Client: What is the target, and where is the site?

Consultant: It is a DUF1905 domain-containing protein from Actinomycetes. The site centres on an acidic stretch running into a strand, with a helix alongside.

Client: The target sequence is MPATDKPVQEMDTTFTSQIETDGAFATFLTVPGSAELFGTRRPVKVGGTIDGHPFTATLMPSGEGPHWLPIKAALKKAVGKDKGDEVTVHLQQRLS

The starting antibody Fv is VH: QVQLVQSGAEVKKPGSSVKVSCKASGGTGTIYNVSWVRQAPGQGLEWMGWINSFNGKTNYAQKFQGRVIITADESSNTAYMELNSLKSEDTAVYYCAKVRILLESSSSGPFYFLLTIWGQGTMVTVSS VL: DIVLTQTPLSLPVSLGDQASISCRSSQSLLSSDGNNYLHWYLQKPGQSPKLLIYKASNRASGVPDRFSGSGSGTDFTLKISRVEAEDLGVYFCSQSFQTPPITFGAGTKLELK

In silico complex, binder last:
Amino acid sequence: MPATDKPVQEMDTTFTSQIETDGAFATFLTVPGSAELFGTRRPVKVGGTIDGHPFTATLMPSGEGPHWLPIKAALKKAVGKDKGDEVTVHLQQRLS
Amino acid sequence: QVQLVQSGAEVKKPGSSVKVSCKASGGTGTIYNVSWVRQAPGQGLEWMGWINSFNGKTNYAQKFQGRVIITADESSNTAYMELNSLKSEDTAVYYCAKVRILLESSSSGPFYFLLTIWGQGTMVTVSS
Amino acid sequence: DIVLTQTPLSLPVSLGDQASISCRSSQSLLSSDGNNYLHWYLQKPGQSPKLLIYKASNRASGVPDRFSGSGSGTDFTLKISRVEAEDLGVYFCSQSFQTPPITFGAGTKLELK
Repeated sequence: MPATDKPVQEMDTTFTSQIETDGAFATFLTVPGSAELFGTRRPVKVGGTIDGHPFTATLMPSGEGPHWLPIKAALKKAVGKDKGDEVTVHLQQRLS
Repeated sequence: QVQLVQSGAEVKKPGSSVKVSCKASGGTGTIYNVSWVRQAPGQGLEWMGWINSFNGKTNYAQKFQGRVIITADESSNTAYMELNSLKSEDTAVYYCAKVRILLESSSSGPFYFLLTIWGQGTMVTVSS
Repeated sequence: DIVLTQTPLSLPVSLGDQASISCRSSQSLLSSDGNNYLHWYLQKPGQSPKLLIYKASNRASGVPDRFSGSGSGTDFTLKISRVEAEDLGVYFCSQSFQTPPITFGAGTKLELK
């Protein structure tokens, strides 16, 4: 295996979070404690489920705070929830 | 479906060290968050420590601080627990367990742990 | 460290009995998020422990509904509505409210009388 390849890391991390918006187009969740969990504030690609619906996403840094998990329009529709609603997230894989 | 398979039983003399392995299989990637728990014969469970393989940090129960070293080898998908300066009271079955992390919903909440999948255990006997 | 006191330490039963196991914590396990970080594990004879109940009342995957957990703060109970042979073993409560370290109760052995 080349020294620069990084295998998929299995995760088993669960949290609840409320759906937030940033402007008209951005829907996201705060991932509590994510910088401490991952040991970085750089982007982290993950996969898992939100209310049982599968997803992949790149967790985005929020400055000195935890990462944001962006919610794509199709996933938001499948989950059927809006700003202020609580979802359950199960992170199952770290992809990068 | 993830399975944790531990190394075989060991018999050790007082003052020596033991290193127990815990290999993960059946998953789609490496196992990074592993905890170690021991059980003396006929006794209850005693947590020893864990490793957060995402950031490489370890935390140990105070009782074992300075004697235990928990590591993980991503290339072999194997975690290790090394216990040094063995005494007869260290005779026990040693378990590895996969950690599920429960994040508090507050923005900086602490980590809470579940031990979801346990290895089969490794008997370590320390005798003169 | 948080101390968990289980009672009884031994619980002899006949198959089909109801069983009730108590776990009392030296301090509250109720987090500001409204969850109690108290968990139950079952260790069947000759096996490693297996997660049974998490956050006081949630059954782990594959756990039959005859198992129920209840309680909040410092006092918690595990109930089995009708004991089956596969339920025999040692039940441990565990807290992850204050980690490090995770701590366990001494265990309750559910056994045939």

Consultant: Numbering is sequential along each chain, with HC for heavy and LC for light. HC makes the contacts, chiefly with target V8 to F15, P32 to F38, and Q93. Every structure and outcome here is a computational estimate, not a measurement.

Client: With HC T116F, would the complex be more or less stable?

Consultant: Less stable, by prediction. In CDR-H3, threonine grazes target D12, while phenylalanine presses against it, and HC F111 loses target G33. A greasy ring is probably a poor neighbour for that carboxylate.

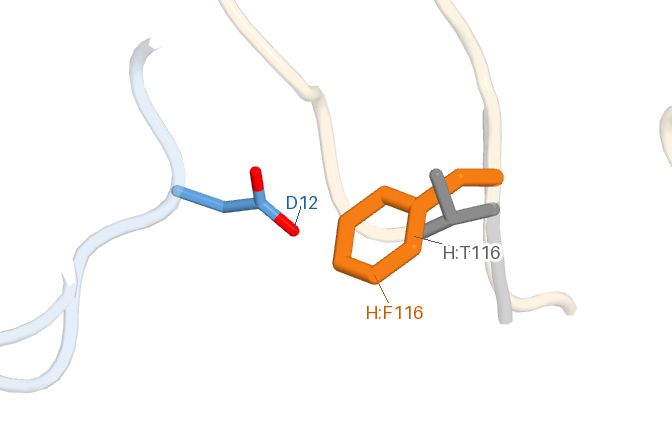
HC T116F beside target D12, with the old side chain gray, the new one orange and target residues blue. Throughout, dashed lines are the polar contacts of just the one model drawn; the text counts only contacts that most of the models share.

Client: Does HC T28L leave binding unchanged?

Consultant: No, predicted binding drops sharply. This CDR-H1 threonine hydrogen-bonds to target Q93 and, through its backbone, to E10. The mutant cannot be placed reliably, perhaps because leucine adds bulk and lacks the hydroxyl.

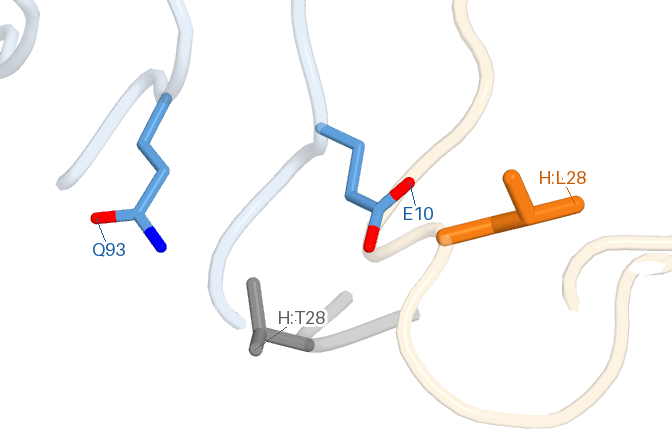
HC T28L, overlaid on the parent's pose, with target E10 and Q93.

Client: What happens to binding with HC F54I?

Consultant: It probably deteriorates. The CDR-H2 ring rests against target Q9, M11, L37, F38 and R94. The mutant's placement is uncertain, but isoleucine may be too small to span that patch.

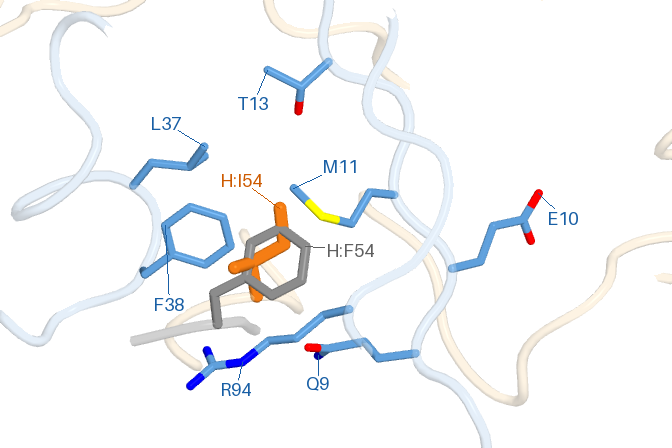
HC F54I among target Q9, M11, L37, F38 and R94.

Client: How stable is the complex with HC S105P?

Consultant: About equally stable in the prediction. Serine and proline both just skim target T16 and P32, so this CDR-H3 position seems peripheral. The parent sequence stays.

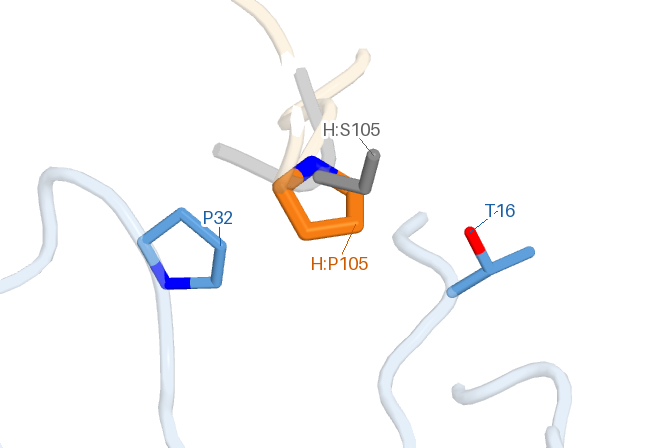
HC S105P near target T16 and P32.

Client: Is binding the same with HC L102G/L103Y?

Consultant: No, it is predicted to fall steeply. In CDR-H3, L102 only brushes target T14, but L103 pairs backbones with T14 and nestles against T13, F15 and P32. No dependable pose emerges. Glycine could loosen the loop or tyrosine could crowd the site; this mutant cannot separate the two.

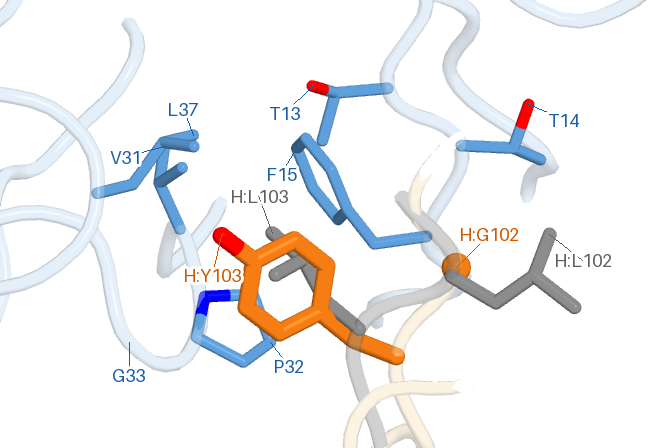
HC L102G/L103Y with target T13, T14, F15 and P32.

Client: What does HC Y32S do to binding?

Consultant: It probably improves. The CDR-H1 tyrosine hardly reaches target E10, whereas serine sits against Q9 and hydrogen-bonds to the E10 backbone. A short side chain seems to bring its hydroxyl to the right spot. This becomes the parent sequence.

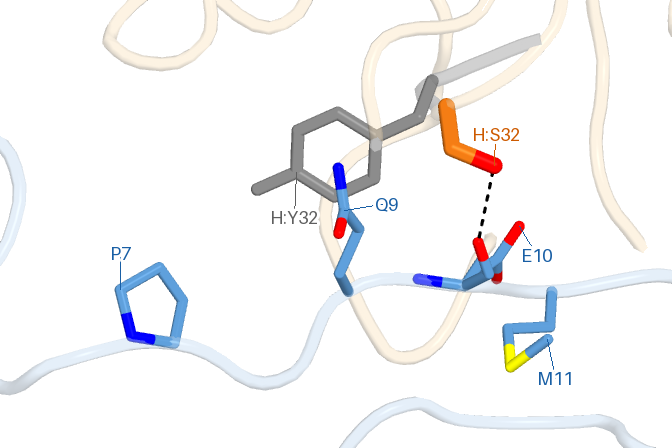
HC Y32S beside target Q9 and E10.

Client: Would HC S108P/F111L make the complex more or less stable?

Consultant: Less stable, as modelled. In CDR-H3, proline grazes target E36, where serine has no lasting contact. Leucine keeps the ring's contact with target L37 but loses E36, while HC T28 gains contacts with target Q93. Either loop stiffening or reduced packing could be responsible.

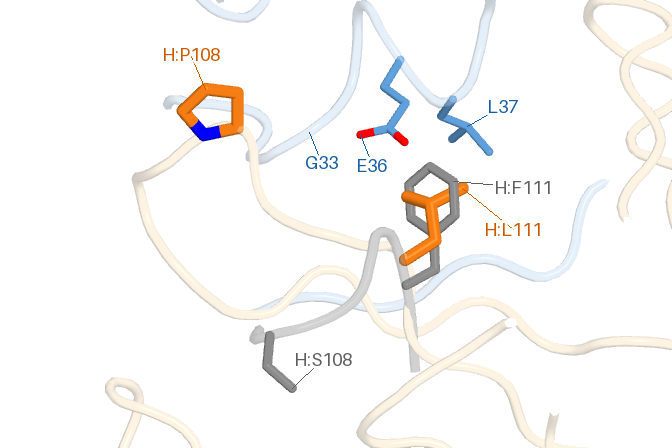
HC S108P/F111L with target G33, E36 and L37.

Client: Does HC G27I/N52V leave binding unchanged?

Consultant: No, predicted binding goes up. In CDR-H1, isoleucine lies against target E10, which glycine scarcely reaches, and HC S32 gains a hydrogen bond to the E10 side chain. In CDR-H2, valine gives up asparagine's bond to the target L37 backbone. HC T28 also loses its side-chain bond to target Q93, and HC F54 loses Q9 and M11. A closer hold on E10 may outweigh these losses, though neither change is isolated. Both join the parent sequence.

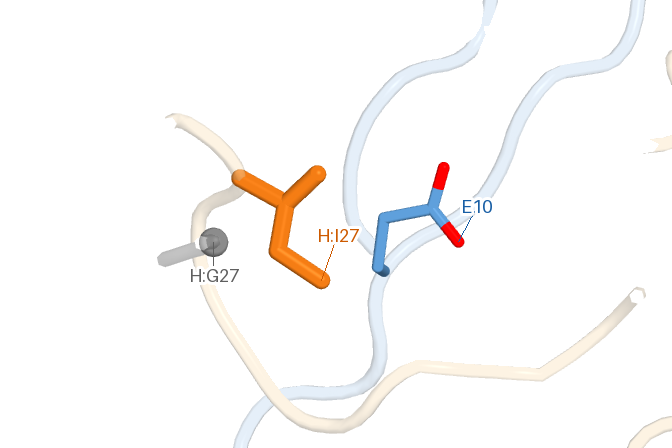
HC G27I, one of the paired changes, beside target E10.

Client: What happens with HC I101M?

Consultant: Binding probably deteriorates greatly. Both residues pair this CDR-H3 backbone with target D12 and T14 and touch T13 and L37. HC S32 even adds a backbone bond to target E10, so the contacts do not explain the drop.

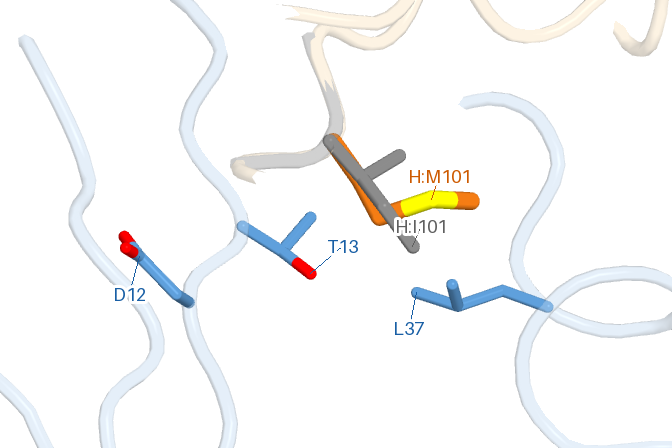
HC I101M with target D12, T13 and L37.

Client: And with HC I101L, is the complex more or less stable?

Consultant: It is predicted to be less stable. Leucine keeps the backbone pairing and target T13 but loses L37, while HC S32 and F54 gain contacts with target E10 and Q9, respectively. Isoleucine's beta branch, absent from leucine and methionine, may favor the strand-like shape.

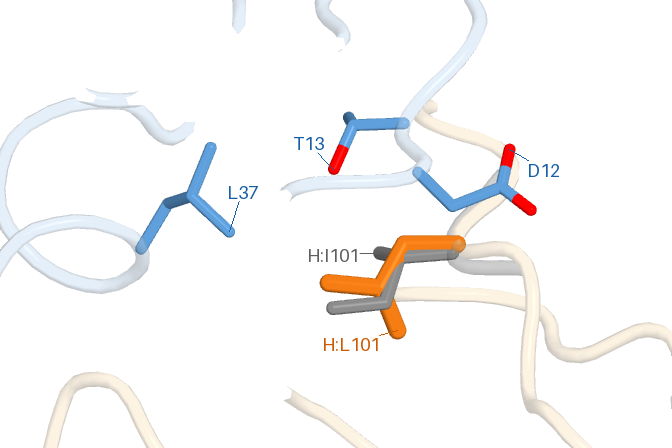
HC I101L with target D12, T13 and L37.

Client: Does binding hold level with HC I101K?

Consultant: No, computed binding falls heavily, and the mutant finds no convincing pose. Lysine also lacks the branch, and would presumably put a charge where isoleucine meets target T13 and L37.

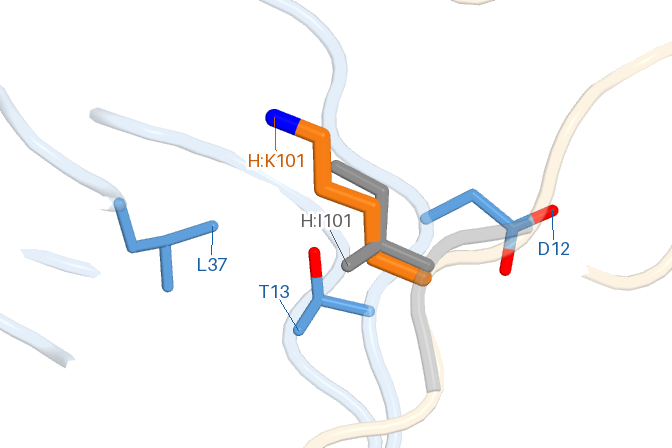
HC I101K with target D12, T13 and L37.

Client: How does binding respond to HC F111A?

Consultant: It probably stays level. Alanine gives up the ring's contacts with target G33, E36 and L37, while HC F54 trades target L37 for Q9 and R94. The ring appears dispensable here, which casts doubt on lost packing as the explanation for HC S108P/F111L. The parent sequence keeps F111.

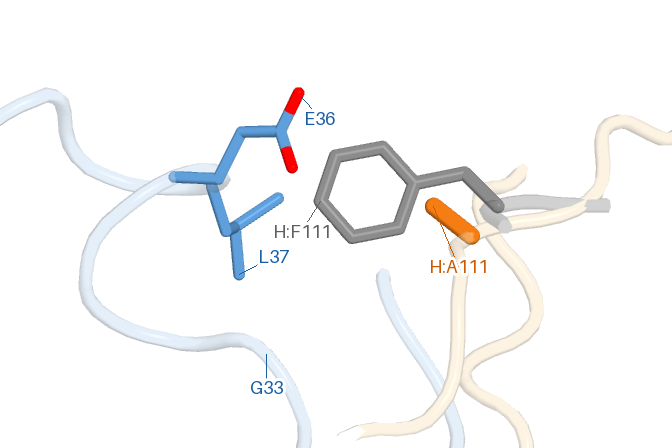
HC F111A with target G33, E36 and L37.

Client: Would HC I27K/K98N raise or lower stability?

Consultant: The prediction is far less stable. HC I27 lies against target E10, and HC K98, at the base of CDR-H3, forms salt bridges with E10 and D12. The mutant has no trustworthy pose. Neutral asparagine cannot make those bridges, a plausible cause, but lysine at HC 27 may contribute.

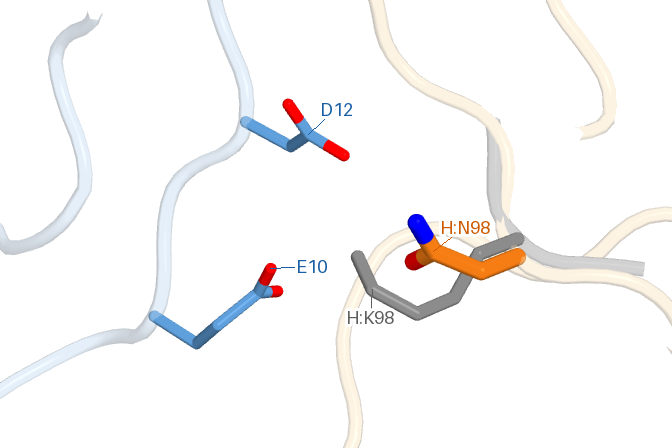
HC K98N, overlaid on the parent's pose, with target E10 and D12.

Client: Does HC G29S leave binding as it is?

Consultant: No, expected binding goes far down. This CDR-H1 glycine only skims target V8, Q9 and E10, yet the mutant cannot be positioned with confidence. The loop may need a bend, or a clearance, that glycine allows.

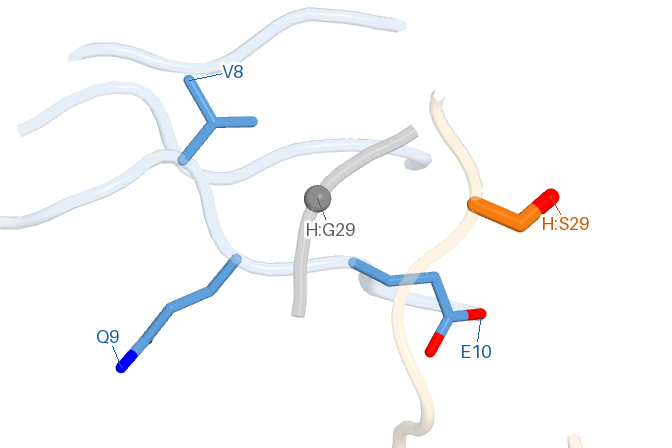
HC G29S, overlaid on the parent's pose, with target V8, Q9 and E10.

Client: What happens to binding with HC L103F?

Consultant: It probably deteriorates severely. Phenylalanine retains leucine's contacts with target T13, F15 and P32 and the backbone bond to T14, and HC E104 and S105 add hydrogen bonds to target T16. The contacts leave the loss unexplained, though a poor fit for rings would also agree with the tyrosine mutant.

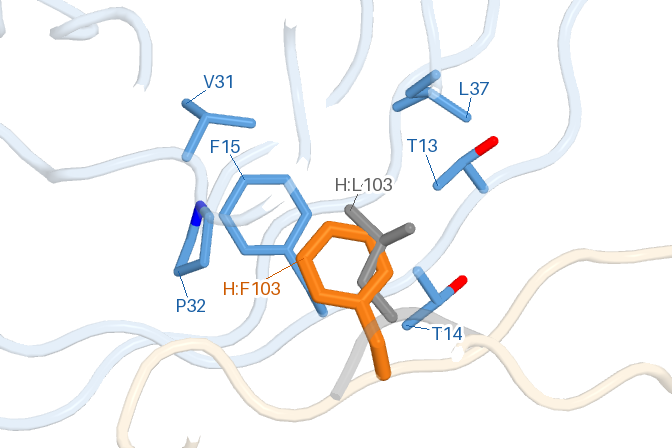
HC L103F with target T13, T14, F15 and P32.

Client: Which design is best overall?

Consultant: The one carrying HC G27I/Y32S/N52V, with LC untouched. It is predicted to bind far better than the start, with moderate confidence in its interface.

Its sequence is VH: QVQLVQSGAEVKKPGSSVKVSCKASGITGTISNVSWVRQAPGQGLEWMGWIVSFNGKTNYAQKFQGRVIITADESSNTAYMELNSLKSEDTAVYYCAKVRILLESSSSGPFYFLLTIWGQGTMVTVSS VL: DIVLTQTPLSLPVSLGDQASISCRSSQSLLSSDGNNYLHWYLQKPGQSPKLLIYKASNRASGVPDRFSGSGSGTDFTLKISRVEAEDLGVYFCSQSFQTPPITFGAGTKLELK

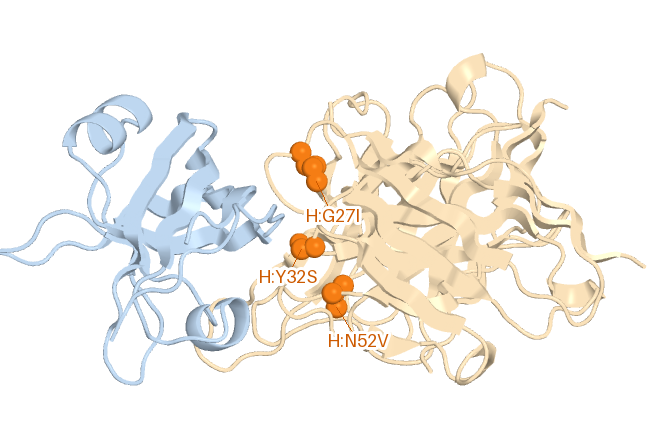
The final complex, with target pale blue, binder pale orange and side chains differing from the start as orange spheres.

Client: So what does this target want from a binder?

Consultant: The predictions favor backbone pairing along target V8 to T14, made by HC T30, I101 and L103. They favor isoleucine at HC 101, against target T13 and L37, and leucine at HC 103, against F15 and P32. Acidic target E10 and D12 are met by positive HC K98 and R100, with a small hydroxyl at HC 32 and, less certainly, isoleucine at HC 27 beside E10.

They also favor keeping HC T28, G29 and the F54 ring. Proline at HC 105 and alanine at HC 111 appear tolerated. Avoid methionine, leucine or lysine at HC 101, rings at HC 103 or 116, and probably losing the charge at HC 98. Extra contacts alone do not ensure better predicted binding.